User: The target is a RelE/ParE family plasmid stabilization system protein from Capnocytophaga: MSFSLIFHPRAEKELNDIIDYYNVFRENLGFEAYNEIVDYIETLKDFSFVVPKKYEEVRIFFTKRFHFGIHYIVLEELSEVIIIAIINTKQQIKEHQIFNRISDIKD

The starting design is a 93-residue minibinder: MKLTEKEKEELAEKIIEWTKKNKKEFIKIVEELPKITKNIKDKDFDQMLYVFLQFLISGDGLDKKLYDEFENLDADEQQDVLKKMFEIVKKSL

Predicted structure:
């Protein structure tokens, strides 16, 4: 059973900022990071239920080469996965910011 | 307080050793992945293995004490342990 992928606007911005950030260091590096993150996100269409919830409704899925946690929620009744945040795992997670994004969706 | 590199390696080893003893079906699937993914790029094999290892640390898939040890880690430490688990399994293939 396949789920639809939806990005919160802030997660979309984070993905685009990652491209710009890595391209500063080498022309194609942002593209490589983007592609890895998108490839991992695509697996959530079929595997979103398997990773346990981290806090509240939020699940975190990790990329390997680039160090990102993909934060998402699963809306089972709608068959939707909503990408809430894409945050470097070396950064401290500010949970209230993630909760605000979840509140935005429920509005 | 963050785990040392040695402590991260030890946790990764404990999880994999527990899995080998208690989840023989998982090991069988991992050994078959190269055959299943021959129609998929080699890069995709590593990604699928890394994804499967994240399934392993779900509450249903792992010893409760090991799961709790892993879940008490911050995201950076969790990723480091996952990468060490990946290396252990990949080396055994």
């Amino acid at each position: 059973m396949s789920f639809s992928l939806i990005f919160h606007p802030r997660a979309e911005k984070e993905l685009n900022d990652i491209i710009d950030y890595y391209n500063v260091f080498r022309e194609n590096l942002g593209f490589e990071a983007y592609n890895e993150i998108v490839d991992y996100i695509e697996t959530l269409k079929d595997f979103s239920f398997v990773v346990p919830k981290k806090y509240e409704e939020v699940r975190i899925f990790f990329t390997k080469r680039f160090h990102f946690g993909i934060h998402y929620i699963v809306l089972e009744e709608l068959s939707e996965v909503i990408i809430i945040a894409i945050i470097n795992t070396k950064q401290q997670i500010k949970e209230h910011q993630i909760f605000n994004r979840i509140s935005d969706i429920k509005d | 307080m963050k785990l040392t590199e040695k402590e991260k390696e030890e946790l990764a080893e404990k999880i994999i050793e527990w899995t080998k003893k208690n989840k023989k079906e998982f090991i069988k699937i991992v050994e078959e992945l190269p055959k299943i993914t021959k129609n998929i790029k080699d890069k995709d094999f590593d990604q699928m293995l890394y994804v499967f290892l994240q399934f392993l640390i779900s509450g249903d898939g792992l010893d409760k004490k090991l799961y709790d040890e892993f879940e008490n880690l911050d995201a950076d430490e969790q990723q480091d342990v996952l990468k060490k688990m990946f290396e252990i399994v990949k080396k055994s293939l």

Where do they meet?

Model: All structures and outcomes here are computed rather than measured. Binder helix 3 lays Y50, V51, Q54 and F55 across a largely hydrophobic patch that includes target Y40, F47, V50, F61 and F62. Binder helix 5 also covers target F62 and reaches a polar edge formed by target K64, H67, T89 and K90. Binder helix 4 sits beside target P52 and K54.

User: If Y67F is made in the binder, does binding suffer?

Model: No, it is predicted to hold steady. On helix 4, either ring rests against target P52, so the tyrosine hydroxyl seems dispensable. The starting design remains the running best.

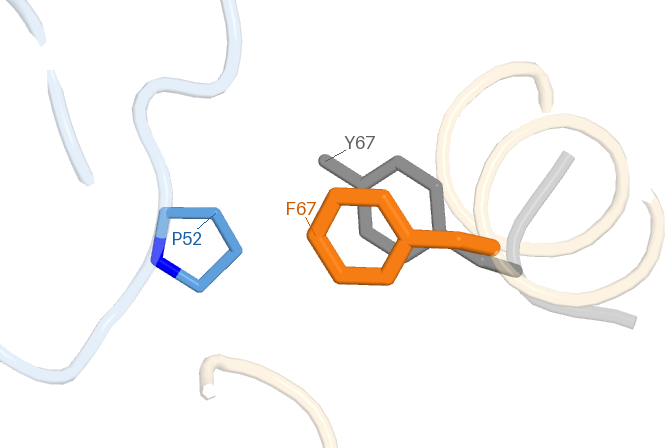
Y67F beside target P52, with the old side chain gray, the new one orange and the target blue. In every panel, a dashed line is a polar contact in that particular model; the text goes by what most predictions agree on, which may be fewer bonds.

User: Tag the Y67R design as better, worse or a tie.

Model: A predicted tie, so the edit is not kept. Arginine leaves target P52 without finding a lasting partner, and binder E71 loses its salt bridge to target K54. Neither contact appears essential.

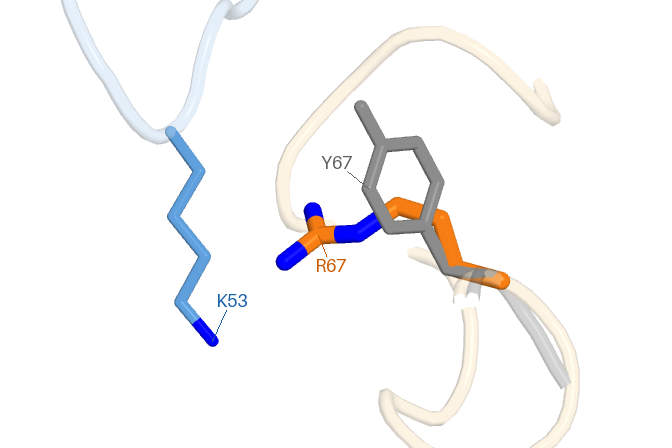
Y67R near target K53, with the old binder overlaid on the new pose.

User: True or false: with S58G, the binder no longer binds as well as the running best.

Model: False; it is expected to bind about as well. Serine on helix 3 lies against target P52, whereas glycine only grazes target V50 and P52. That small side chain apparently contributes little here, and the running best is unchanged.

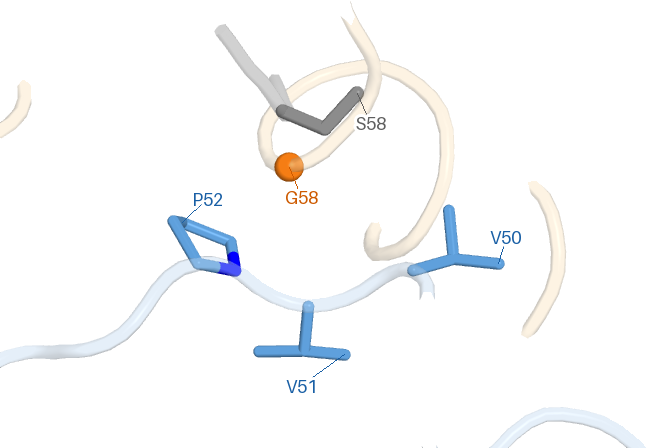
S58G with target V50, V51 and P52.

User: Is A75Y an upgrade?

Model: No, a predicted downgrade. Alanine on helix 5 fits against target F62 and T89, while the tyrosine design has no reliably placed complex. A bulky ring may not fit where a methyl group does, so alanine stays.

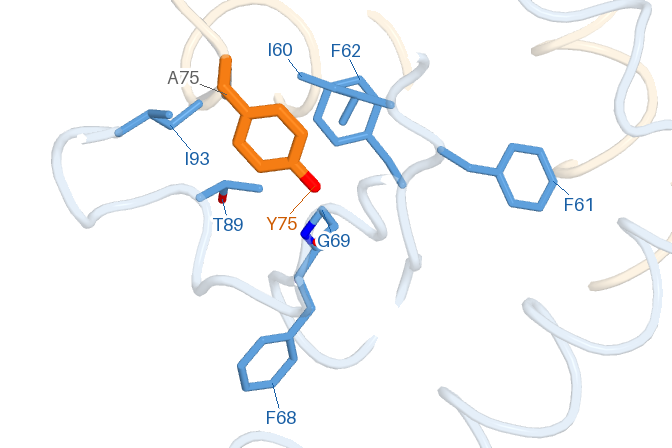
A75Y overlaid on the earlier pose, among target residues including F62, F68 and T89.

User: What is the expected outcome of K83D relative to the running best?

Model: Likely a large improvement. Both side chains hydrogen-bond from helix 5 to target H67, so that contact alone does not explain it. Plausibly, a negative charge suits the neighbourhood of target K64 better than another positive one. Elsewhere, binder S58 gains packing with target V50, and the backbones of binder E71 and L73 bond to target K54 as its salt bridge disappears. K83D is carried forward.

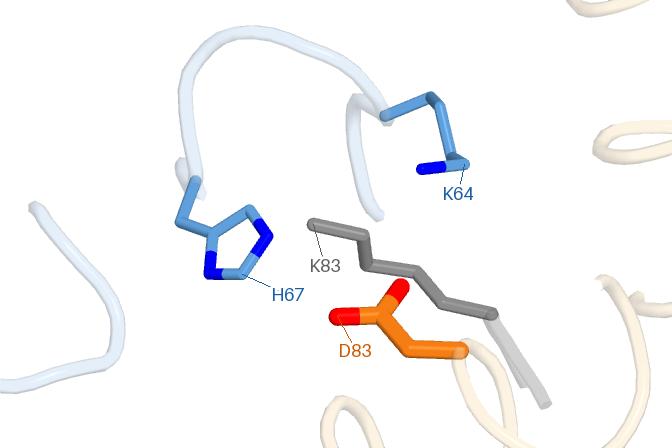
K83D with target K64 and H67.

User: Would Q54V+S58M hurt binding?

Model: Yes, predicted binding suffers greatly. In the running best, binder Q54 lies against target F61 and F62 and hydrogen-bonds to the latter's backbone, while binder S58 bonds to the backbone of target V50. Neither replacement side chain can make those bonds, and methionine may crowd the site. The new complex is too uncertain to show contacts, and neither edit can be blamed alone. Both are dropped.

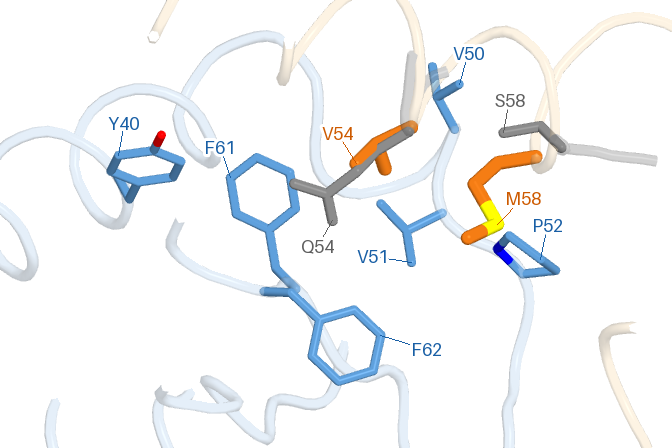
Q54V+S58M among target residues including V50, P52, F61 and F62.

User: Better, worse or a tie for F55V+Q79I?

Model: Far worse, by prediction. On helix 3, valine reaches target V50 and V51 but loses the phenylalanine's contacts with target F47 and F61. On helix 5, isoleucine still meets target H67 and T89, but gives up packing with target F62 and hydrogen bonds to target T89 and the T63 backbone. Lost aromatic packing, lost polar anchoring or both could be responsible. Neither edit is kept.

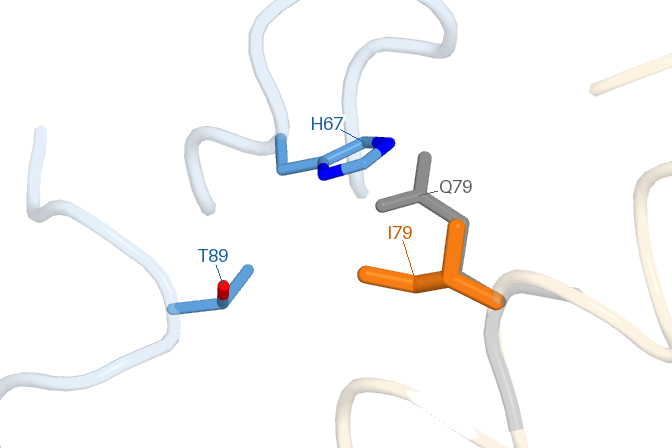
Q79I with target H67 and T89, the old binder overlaid on the new pose.

User: True or false: E71Q weakens binding relative to the running best.

Model: False; modelled binding improves. Glutamate on helix 4 bonds through its backbone to target K54, while glutamine hydrogen-bonds to the backbone of target K53. An amide can donate a hydrogen bond where a carboxylate cannot, which may help. The gain comes although binder D76 loses its salt bridge to target K90. E71Q joins K83D.

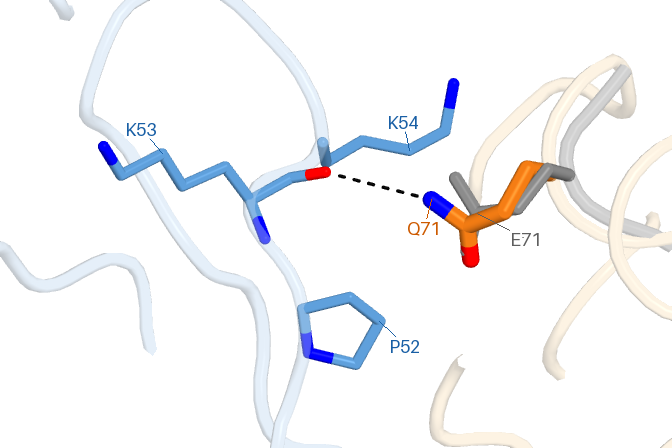
E71Q beside target P52, K53 and K54.

User: Does L33F+D42F count as an upgrade?

Model: Yes, a predicted upgrade. Binder L33 in helix 2 and D42 in the following loop have no stable target contacts, and the new rings only brush target F47 and T43, respectively. Their neighbours do more: binder I36, T37 and I40 now meet target V50, F47 and T43, in that order. The pair may settle this stretch against the target, though their separate roles are unknown. Some contacts lapse, including the bond from binder Q71 to target K53. Both edits are carried forward.

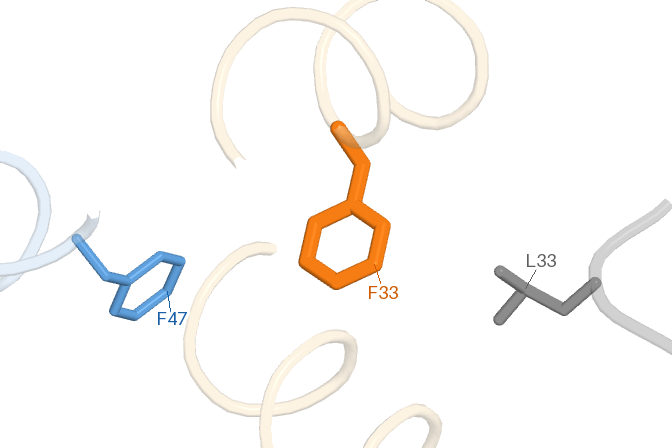
L33F near target F47, with the old binder overlaid on the new pose.

User: Report the expected outcome of Q78L against the running best.

Model: Likely comparable. Glutamine on helix 5 touches target K54 and F62, and leucine retains only the latter. Covering that ring seems not to require an amide. The edit is set aside.

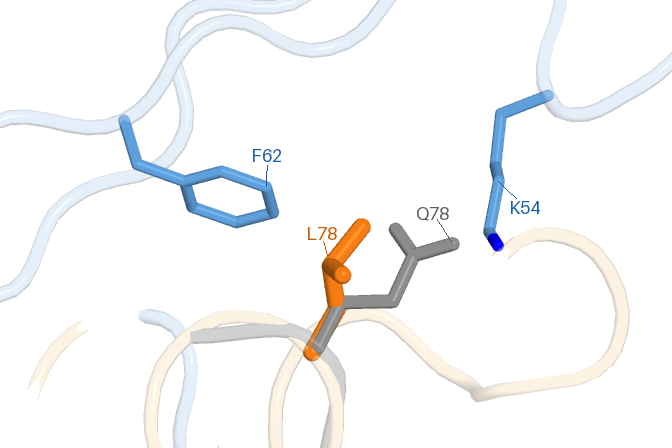
Q78L with target K54 and F62.

User: If F42Q+D80N is made, does binding suffer?

Model: Yes, the computed loss is large. Glutamine in the loop loses the light touch on target T43, and binder I36, T37 and I40 lose their packing with target V50, F47 and T43. On helix 5, neutral asparagine gives up the aspartate's salt bridge to target K90 and only skims target H67. Binder D76 picks up a bridge to that lysine, evidently without compensating. Either edit could drive the loss, and both are dropped.

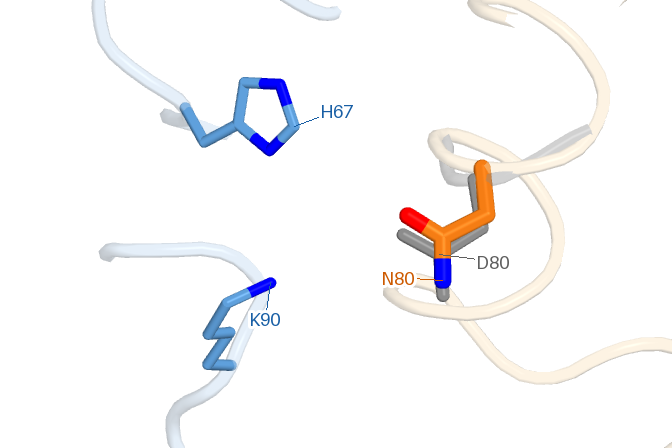
D80N with target H67 and K90.

User: Which tag fits I36V: better, worse or tie?

Model: Tie, in the predictions. The shorter side chain on helix 2 keeps contact with target V50 and also meets target F47, suggesting that either branched hydrophobic residue serves. Isoleucine stays.

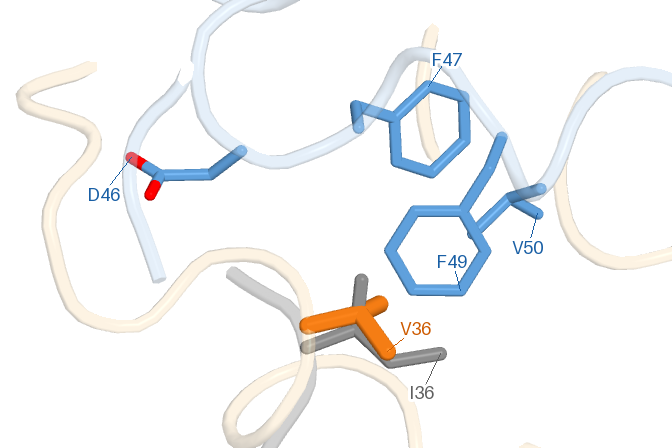
I36V with target D46, F47, F49 and V50.

User: True or false: the I40S design binds less well than the running best.

Model: True, it is predicted to bind less well. Isoleucine in the loop leans on target T43 and D46, whereas serine makes no lasting contact. Binder I36 also loses target V50, and binder T37 and V51 lose target F47. Despite some new contacts elsewhere, the larger nonpolar side chain seems to help seat this region, and it is retained.

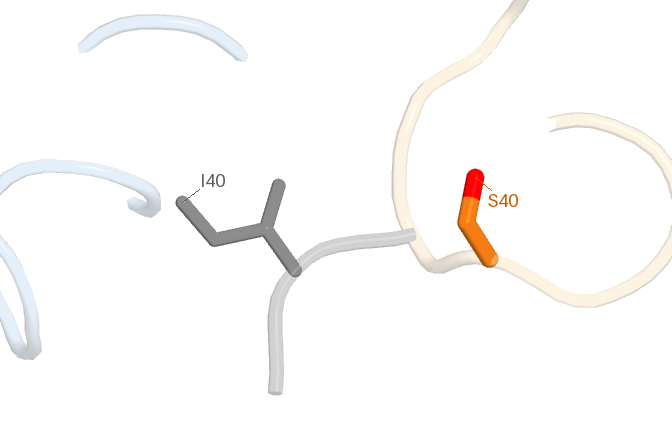
I40S with the old binder overlaid on the new pose and no target residue near enough to draw.

User: Is Y50Q an upgrade?

Model: No, more of a predicted sidegrade. Tyrosine on helix 3 spans target Y40, F62, T63 and K64. Glutamine keeps most of that packing and hydrogen-bonds to the backbone of target F62 and T63, while binder D83 gains a salt bridge to target K64. These polar contacts may offset the missing ring. The running best stands.

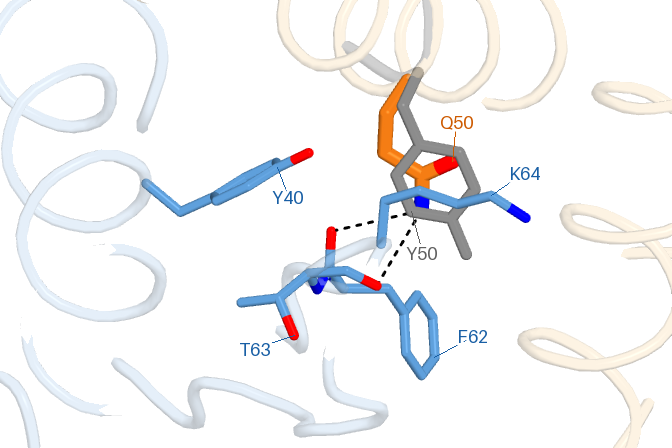
Y50Q with target Y40, F62, T63 and K64.

User: How is Q47H+D76S expected to compare with the running best?

Model: Likely about the same. On helix 3, histidine keeps contact with target Y40 and rests against target D39, trading glutamine's bond to that residue's backbone for one to target T43, perhaps an even exchange. On helix 5, aspartate and serine alike hardly reach target T89 and K90. Neither edit is adopted.

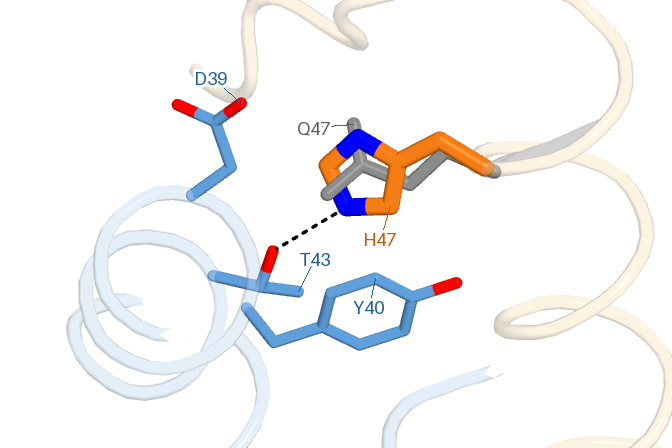
Q47H with target D39, Y40 and T43.

User: Would binding suffer with K43N?

Model: No, it is modelled as holding steady. The loop lysine only grazes target D39, while asparagine sits against it and forms a hydrogen bond. Such a peripheral bond may gain little over bonding to water. The edit is not kept.

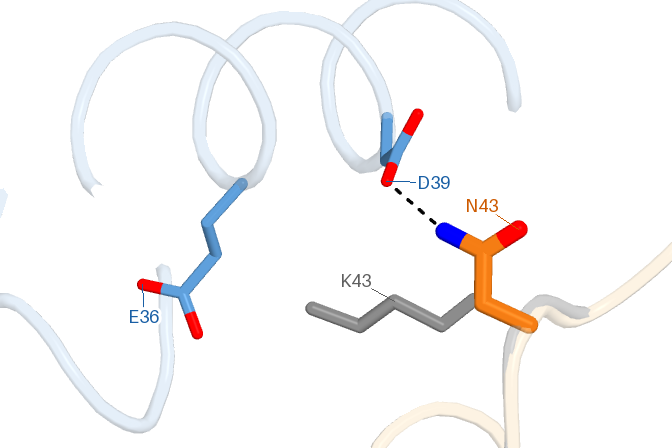
K43N near target E36 and D39.

User: Which design is best overall?

Model: The one carrying L33F+D42F+E71Q+K83D, with a confidently modelled interface and far better predicted binding than the start: MKLTEKEKEELAEKIIEWTKKNKKEFIKIVEEFPKITKNIKFKDFDQMLYVFLQFLISGDGLDKKLYDEFQNLDADEQQDVLDKMFEIVKKSL

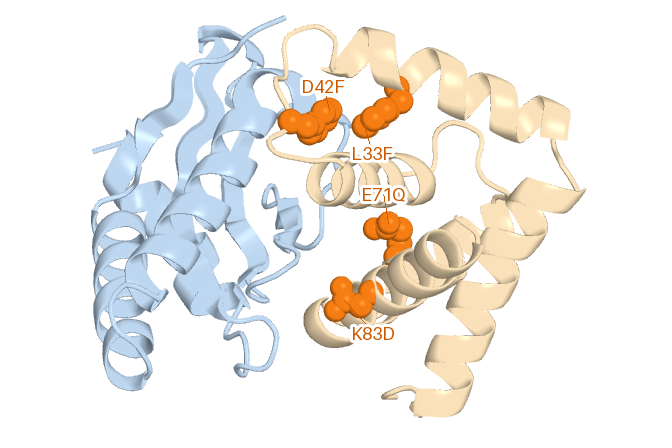
The final complex, with the target pale blue, the binder pale orange and side chains that differ from the start as orange spheres.

User: What does this target want from a binder?

Model: The predictions favor hydrophobic cover for its aromatic patch, anchored by hydrogen bonds to its backbone. Binder V51 and F55 supply packing around target F47, while the amides of binder Q54 and Q79 bond to the backbone of target F62 and T63. Binder position 50 accepts tyrosine or glutamine.

Near target K64, H67 and K90, they favor aspartate over lysine at binder position 83, and possibly an acid at 80. They also favor a small residue at binder position 75, glutamine at 71, isoleucine at 40, and phenylalanines at 33 and 42 taken together. Binder positions 36, 43, 47, 67, 76 and 78 tolerate the replacements tried.

The binder edits to avoid are a bulky ring at 75, a small polar residue at 40, and the pairs Q54V+S58M, F55V+Q79I and F42Q+D80N, whose large predicted losses cannot be assigned to single edits.